Engineer: The target is an HTH gntR-type domain-containing protein from Micromonosporaceae, possibly just one domain of it: MAKSKTQSLIDDISTQIASGRLKPGDRLPSTAELREQYGVSITVVRNAVQWLKAKGLVEGLSGVGVFVVEHGEPPSS

The starting design is an antibody Fv, numbered sequentially along each chain: VH: QVQLQQSGAELMKPGASVKISCKATGYDFIFSLLEWVKQRPGHGLEWIGEIDDEDGETHYNEKFKGKATFTADKSSNTAYMQLSSLTSEDSAVYYCARLTKENGKRQTYWGQGTSVTVSS VL: DIKMTQSPSSMYASLGERVTITCKASQDISNLVNWFQQKPGKSPKTLIYRTSNLEDGVPSRFSGSGSGQDYSLTISSLEYEDMGIYYCLQAQYLPKTFGSGTKLEIK

Modelled complex:
């Protein structure tokens, strides 16, 4: 059936990473930017980013932002 | 083809409550945070707040807390705003707006507006 | 709340003229500015999101630019149908806040 907003956001970002539109080392849009680009709540953004981190596609740097993983190295989780 | 249809104009007495609806037609929304905006003559536009119709989470402009209450019915693609304890300052046109992103294209849809007039 | 100081409050321009409307935010809003057009008796129509991105179906004569606190909307060659009121909106911080509007009239 219809995807959740969270899954739809995950899929779109994952596609951008896979296609190279978001390159290793690139910074993801901020929570405010993602809300405005996609029309989703803060909770949807947080859940999507948490999933992407868990899959090893992005990583957070405290106080700096969330970035596409650089070294081809799979994340710990 | 996509439309936001708002309920009709309301003439209200001070102290009453009114509930405005905003129904989306034309397709399923995947990315659709629903926002409410107030426009009074001479006062421009004011953002009242937003509701996420997936989980019902709301954020209100502090100025409108206690005045406006949002609800949504995801199954009918209809959102509601209730305005309570009406005064003449609540006389305005109220708009709903929904943002969609489909096939990489972002589009904002606005309702036609609902005029609320509170008699003095 | 973020104050959006929009200027001019009204302006008169000729067909074909380049028109620029500005908004200044009370603090850095990281390019999260949207622009809207409202024609008399109609609901607002979103033109531009996130400073410079046109929504689908918006004529290419509209463009947006800016960064930090300073943002602008430009109509490269004014057409009669562009008459109306233009608003900016910052979306970086809640509550979202609009500028006071610019009434654009055709001479």
């Amino acid at each position: 059936m219809a995807k959740s907003k969270t899954q739809s956001l995950i899929d779109d970002i994952s596609t951008q990473i896979a296609s190279g539109r978001l390159k290793p080392g690139d910074r993801l849009p901020s929570t405010a930017e993602l809300r405005e680009q996609y029309g989703v709540s803060i909770t949807v953004v947080r859940n999507a980013v948490q999933w992407l981190k868990a899959k090893g596609l992005v990583e957070g740097l405290s106080g700096v932002g969330v970035f596409v993983v650089e070294h081809g190295e799979p994340p710990s989780s | 083809q996509v439309q936001l249809q708002q309920s009709g104009a309301e003439l209200m007495k001070p102290g009453a409550s009114v509930k405005i609806s905003c129904k989306a037609t034309g397709y399923d929304f995947i990315f659709s945070l629903l926002e409410w905006v107030k426009q009074r003559p001479g006062h421009g536009l004011e953002w009242i707040g937003e509701i996420d119709d997936e989980d019902g989470e709301t954020h209100y402009n502090e100025k409108f807390k206690g005045k406006a209450t949002f609800t949504a019915d995801k199954s009918s693609n209809t959102a509601y705003m209730q305005l309570s304890s009406l005064t003449s300052e609540d006389s305005a046109v109220y708009y709903c707006a929904r943002l969609t992103k489909e096939n990489g294209k972002r589009q904002t849809y606005w309702g036609q507006g609902t005029s609320v007039t509170v008699s003095s | 709340d973020i104050k959006m100081t929009q200027s001019p409050s009204s302006m008169y321009a000729s067909l074909g003229e380049r028109v620029t409307i500005t908004c200044k935010a009370s603090q850095d809003i990281s390019n999260l500015v949207n622009w809207f057009q409202q024609k008399p008796g109609k609901s607002p129509k979103t033109l531009i999101y996130r400073t410079s991105n046109l929504e689908d179906g918006v004529p290419s004569r509209f463009s947006g630019s800016g960064s930090g606190q300073d943002y602008s909307l430009t109509i490269s060659s004014l057409e009669y149908e562009d008459m109306g009121i233009y608003y900016c909106l910052q979306a970086q911080y809640l509550p979202k806040t609009f500028g006071s509007g610019t009434k654009l009239e055709i001479k």

How does it sit?

Analyst: Every structure and binding effect here is computed, and none is measured. The heavy-chain F31 side chain rests against target S8, L9, Y38 and V40, while heavy-chain S32 and L33 form backbone hydrogen bonds with target G39. Heavy-chain D52, D53 and E54 gather around target K5, and heavy-chain E50 pairs with target R35. Target E36 meets heavy-chain R106 and light-chain N34 and K96.

Engineer: Does heavy-chain R106->N + light-chain L32->N + light-chain L94->D push affinity up or down?

Analyst: Far down, by prediction. Heavy-chain R106 has a salt bridge to target E36, light-chain L32 covers target A32, E33 and E36, and light-chain L94 grazes target R35. The variant has no reliable placement, so its contacts are unknown, and no single replacement can be blamed.

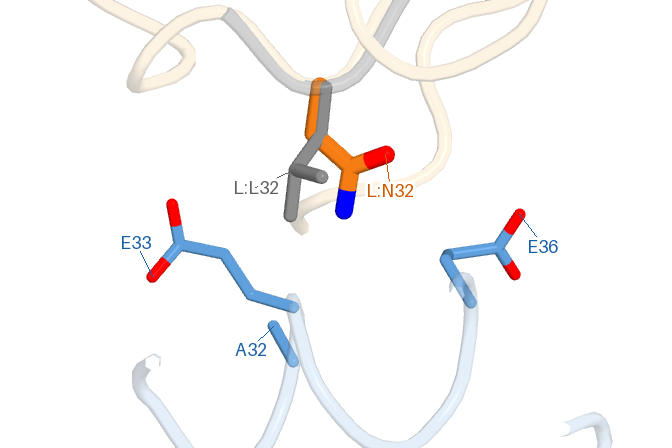
Light-chain L32->N is overlaid on the earlier pose near target A32, E33 and E36, with the old side chain gray, the new one orange and the target blue. Only one of the repeated predictions is pictured each time, with dashes for its possible hydrogen bonds; the description keeps to bonds found in a majority of the models.

Engineer: Does heavy-chain L33->A make a weaker binder?

Analyst: Yes, a much weaker one is predicted. The leucine lies against target G39 and V40, and with alanine no dependable pose emerges. Alanine could still make the backbone hydrogen bond, so I infer that the side chain's bulk helps seat the loop.

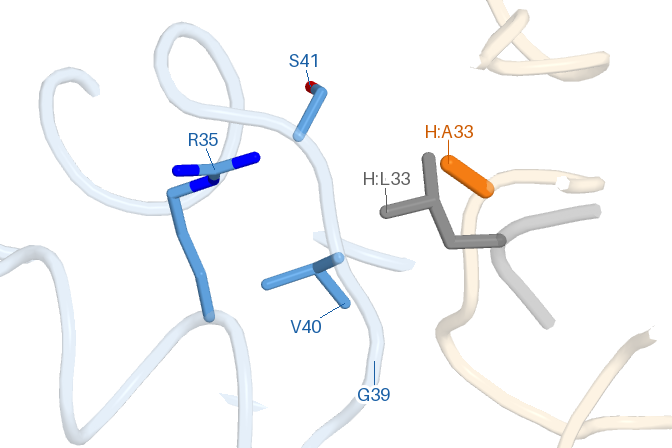
Heavy-chain L33->A is shown with target R35, G39, V40 and S41.

Engineer: Might heavy-chain L33->T + heavy-chain D52->E + light-chain S30->E bind more poorly?

Analyst: Yes, far poorer binding is expected, with no trustworthy pose. Threonine shortens the side chain facing target G39 and V40. Glutamate keeps the charge of heavy-chain D52 but may overshoot its partners, target K5 and S41. Light-chain S30 has no stable contact to lose. These effects cannot be separated.

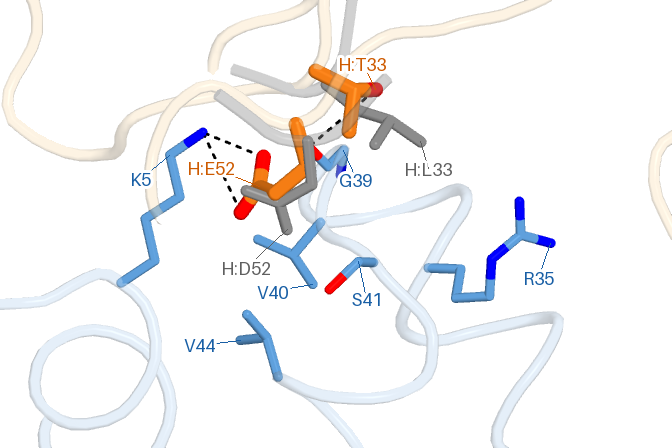
Heavy-chain D52->E and L33->T appear with target K5, G39, V40 and S41.

Engineer: Which way does heavy-chain D55->N move affinity?

Analyst: Up, in the prediction, making this the incumbent, the design that edits now build on. The aspartate only brushes target S41. The asparagine brushes target S41 and V44, and heavy-chain L33 gains packing against that serine. Removing a charge from a very acidic loop may help it settle, though such faint contacts explain little.

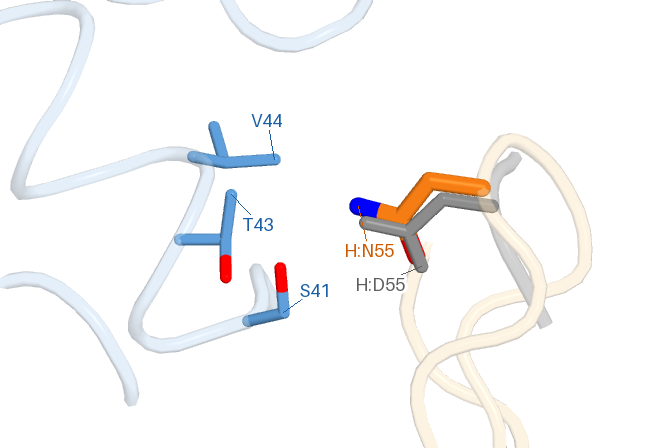
Heavy-chain D55->N is shown beside target S41, T43 and V44.

Engineer: Is heavy-chain D52->W + heavy-chain E54->W + heavy-chain R106->Y weaker than that incumbent?

Analyst: Yes, it is modelled as much weaker and cannot be placed with confidence. In the incumbent, heavy-chain D52 bonds to target K5 and S41, heavy-chain E54 to the target K5 backbone, and heavy-chain R106 to target E36. Large neutral rings cannot form salt bridges and may crowd the site, but their individual costs are unknown.

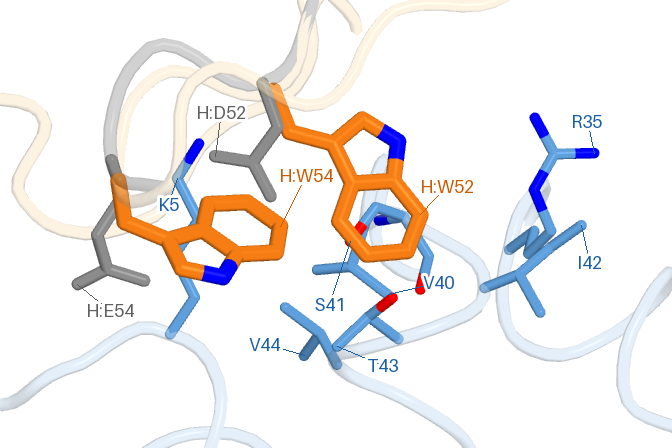
Heavy-chain E54->W and D52->W are overlaid on the earlier pose near target K5, S41 and T43.

Engineer: Should we expect poorer binding from heavy-chain K101->Y + heavy-chain R106->T + light-chain Q92->E?

Analyst: No, it is predicted to bind better, and all three replacements enter the incumbent. Heavy-chain K101 touches and hydrogen-bonds to target Y38, whereas the tyrosine lies across both target Q37 and Y38. Heavy-chain T106 trades the arginine's bonds to target E36 for a hydrogen bond to the target Q37 backbone. Light-chain position 92 just skims target A32 either way.

Elsewhere, light-chain R50 gains packing on target Q37, and heavy-chain D52 on target K5. Against that, heavy-chain L33 leaves target S41, while target E36 loses its bond to light-chain N34 and sits near the like-charged heavy-chain E35. Better coverage of target Q37 plausibly outweighs these costs, and the arginine's salt bridge appears dispensable in this combination.

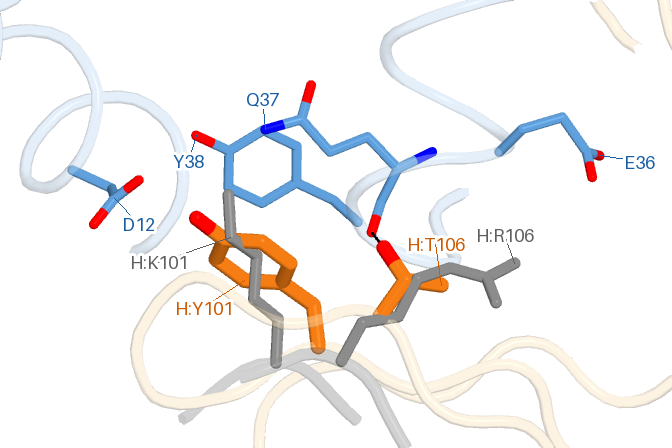
Heavy-chain K101->Y and R106->T appear with target D12, E36, Q37 and Y38.

Engineer: Does affinity rise or fall with heavy-chain F31->L + heavy-chain N55->K + light-chain R50->K?

Analyst: Predicted affinity falls sharply. Heavy-chain L31 bonds through backbone to target K5 but lacks the phenylalanine's packing on target S8, L9, Y38 and V40. Heavy-chain S32 also loses its backbone bonds, and heavy-chain K55 has no lasting contact. Light-chain K50 swaps packing on target Q37 for a salt bridge to target E33, and heavy-chain Y101 gains a hydrogen bond to target Q37. I suspect these gains cannot offset the missing ring, though the round does not isolate it.

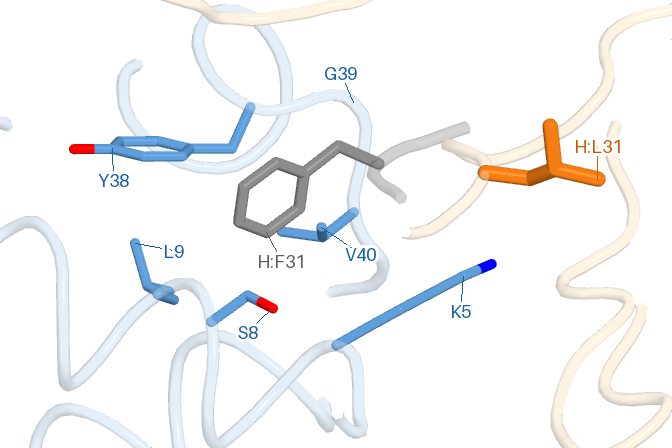
Heavy-chain F31->L is shown among target K5, S8, L9, Y38 and V40.

Engineer: Does light-chain E55->A weaken the binder?

Analyst: It is computed to be stronger, in fact, and becomes the incumbent. Neither side chain holds a contact with the target, but heavy-chain T106 now packs against target Q37, and light-chain N34 regains its hydrogen bond to target E36. The effect looks indirect, perhaps from having less negative charge opposite an acidic helix.

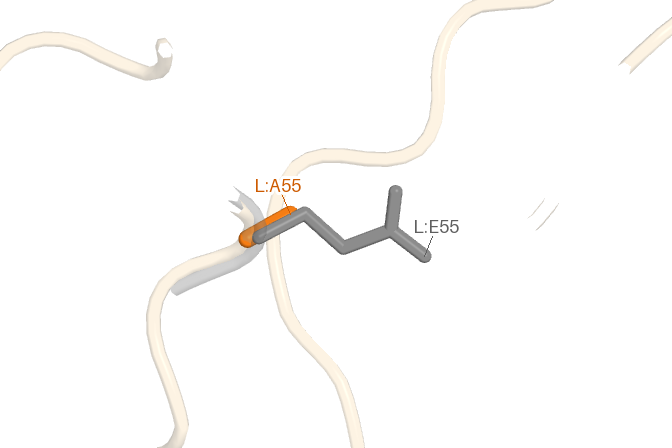
Light-chain E55->A is shown with no target residue near enough to draw.

Engineer: Might heavy-chain N103->D bind more poorly?

Analyst: No, similar binding is expected, so the incumbent stays. Although the position lies in CDR-H3, neither residue engages the target consistently, which probably explains the tolerance.

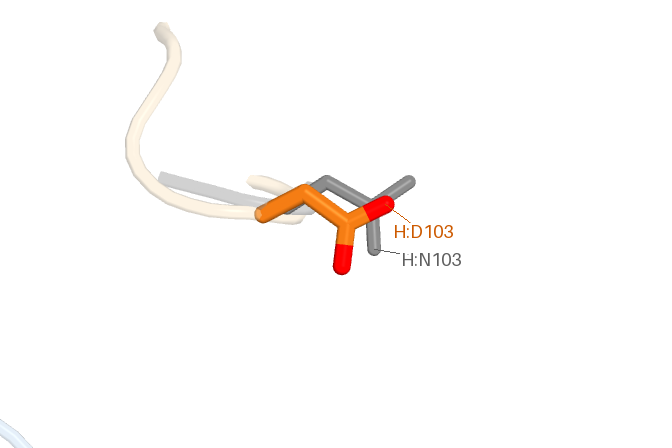
Heavy-chain N103->D appears with no target residue in drawing range.

Engineer: Does light-chain N34->H push affinity up or down?

Analyst: Neither direction, the prediction suggests, and it is not kept. Histidine hydrogen-bonds to target E36 as asparagine does, so either seems able to do the job. Heavy-chain E50 also comes near that target glutamate, with no evident net cost.

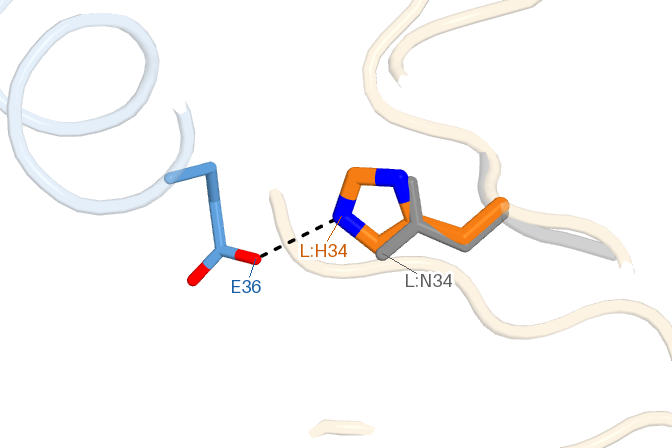
Light-chain N34->H is shown beside target E36.

Engineer: Does heavy-chain S32->D + heavy-chain E50->R + light-chain S30->P give a weaker binder?

Analyst: Yes, far weaker by prediction, with no credible pose. Heavy-chain S32 makes backbone bonds to target K5 and G39, where aspartate may fit badly. Reversing the charge of heavy-chain E50 would set an arginine against its partner, target R35. Proline may distort the loop at light-chain S30, which only grazes target E33. Any of these could contribute.

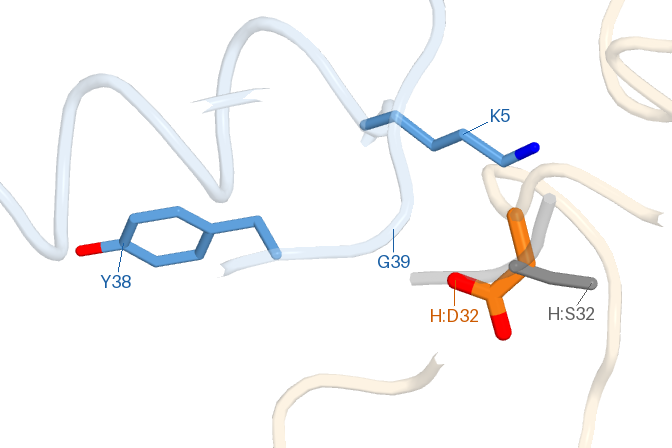
Heavy-chain S32->D is overlaid on the earlier pose near target K5, Y38 and G39.

Engineer: Would you expect light-chain L32->F to bind more poorly?

Analyst: Yes, much poorer binding is expected. Leucine contacts target A32 and E33. Phenylalanine also reaches target E36, whose hydrogen bond to light-chain N34 disappears. The ring may crowd a carboxylate that is better served by polar partners, so added contact need not help.

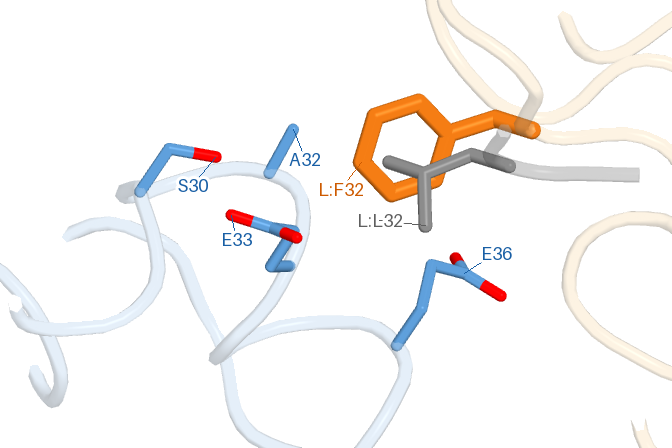
Light-chain L32->F appears with target S30, A32, E33 and E36.

Engineer: Which way does heavy-chain L34->V shift affinity?

Analyst: Neither way, as modelled, and the incumbent stands. Unlike neighbouring heavy-chain L33, this position makes no regular target contact with either side chain, and the smaller hydrophobic residue seems adequate.

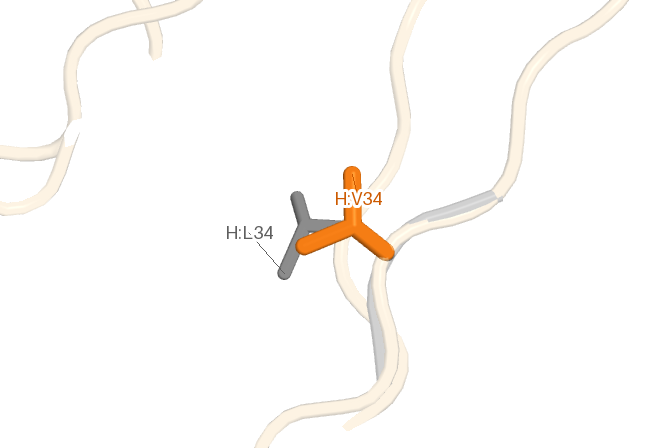
Heavy-chain L34->V is shown with no target residue close enough to include.

Engineer: Is heavy-chain L99->I + heavy-chain Y101->H + light-chain N34->S a weaker binder?

Analyst: Yes, it is predicted to be much weaker. Heavy-chain I99 keeps the leucine's contact with target G39 but loses target E36, and light-chain S34 no longer bonds to that glutamate. Heavy-chain H101 still lies against target Q37 and Y38, adding a bond to the former's backbone. Leaving target E36 less well held is a plausible cause, but the histidine may share the blame.

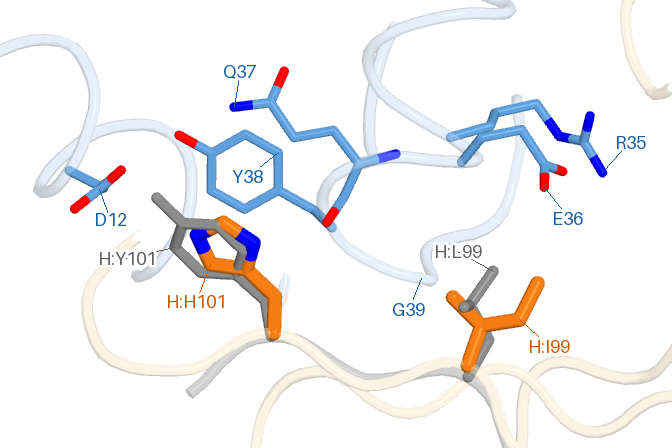
Heavy-chain Y101->H and L99->I appear with target E36, Q37, Y38 and G39.

Engineer: Might heavy-chain Y101->A alone bind more poorly?

Analyst: Yes, a large loss is expected. Alanine still touches target Y38 but misses target Q37. Heavy-chain T106 also loses its packing on that glutamine, as does heavy-chain E57 on target S41. This single replacement suggests that the tyrosine both covers the end of the helix and steadies other contacts.

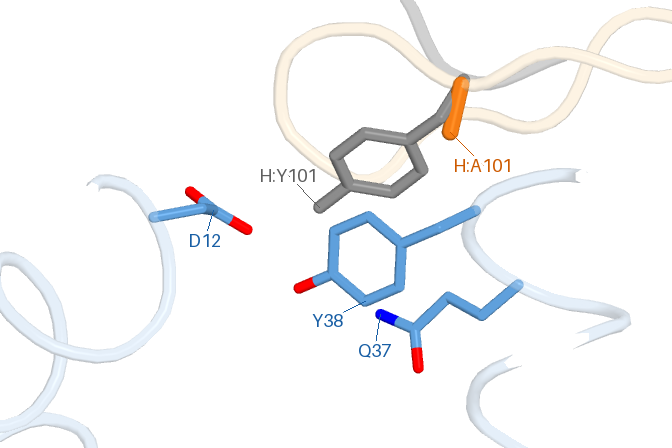
Heavy-chain Y101->A is shown with target D12, Q37 and Y38.

Engineer: Which design comes out best overall?

Analyst: The one carrying heavy-chain D55->N + K101->Y + R106->T and light-chain E55->A + Q92->E. It is predicted to bind far better than the start, with a confidently modelled interface: VH: QVQLQQSGAELMKPGASVKISCKATGYDFIFSLLEWVKQRPGHGLEWIGEIDDENGETHYNEKFKGKATFTADKSSNTAYMQLSSLTSEDSAVYYCARLTYENGKTQTYWGQGTSVTVSS VL: DIKMTQSPSSMYASLGERVTITCKASQDISNLVNWFQQKPGKSPKTLIYRTSNLADGVPSRFSGSGSGQDYSLTISSLEYEDMGIYYCLQAEYLPKTFGSGTKLEIK

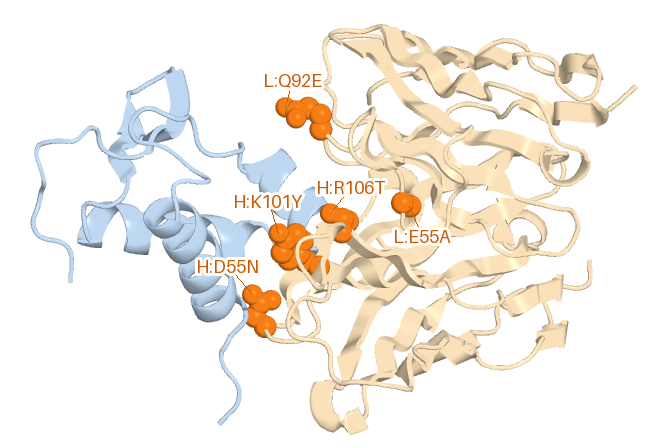
The final complex shows the target in pale blue and the binder in pale orange, with side chains changed from the start as orange spheres.

Engineer: What does this target want from a binder?

Analyst: The predictions favor substantial side chains over target Q37 to V40. Single replacements support leucine at heavy-chain 33 and tyrosine at heavy-chain 101. Support for heavy-chain F31, L99 and T106 comes only from combined edits. The backbone bonds from heavy-chain S32 and L33 to target G39 also look worth preserving.

Around that core, the favored design keeps acidic heavy-chain D52, D53 and E54 at target K5, and heavy-chain E50 at target R35. For target E36, it supplies light-chain K96 and a hydrogen-bond donor at light-chain 34, where asparagine or histidine serves. At the fringe, the neutral residues tried at position 55 of each chain are favored over the original acids.

The predictions argue against trimming heavy-chain 33 or 101 to alanine and against enlarging light-chain L32 to phenylalanine. Less certainly, they also disfavor bulky rings or reversed charge in place of the acids facing target K5 and R35.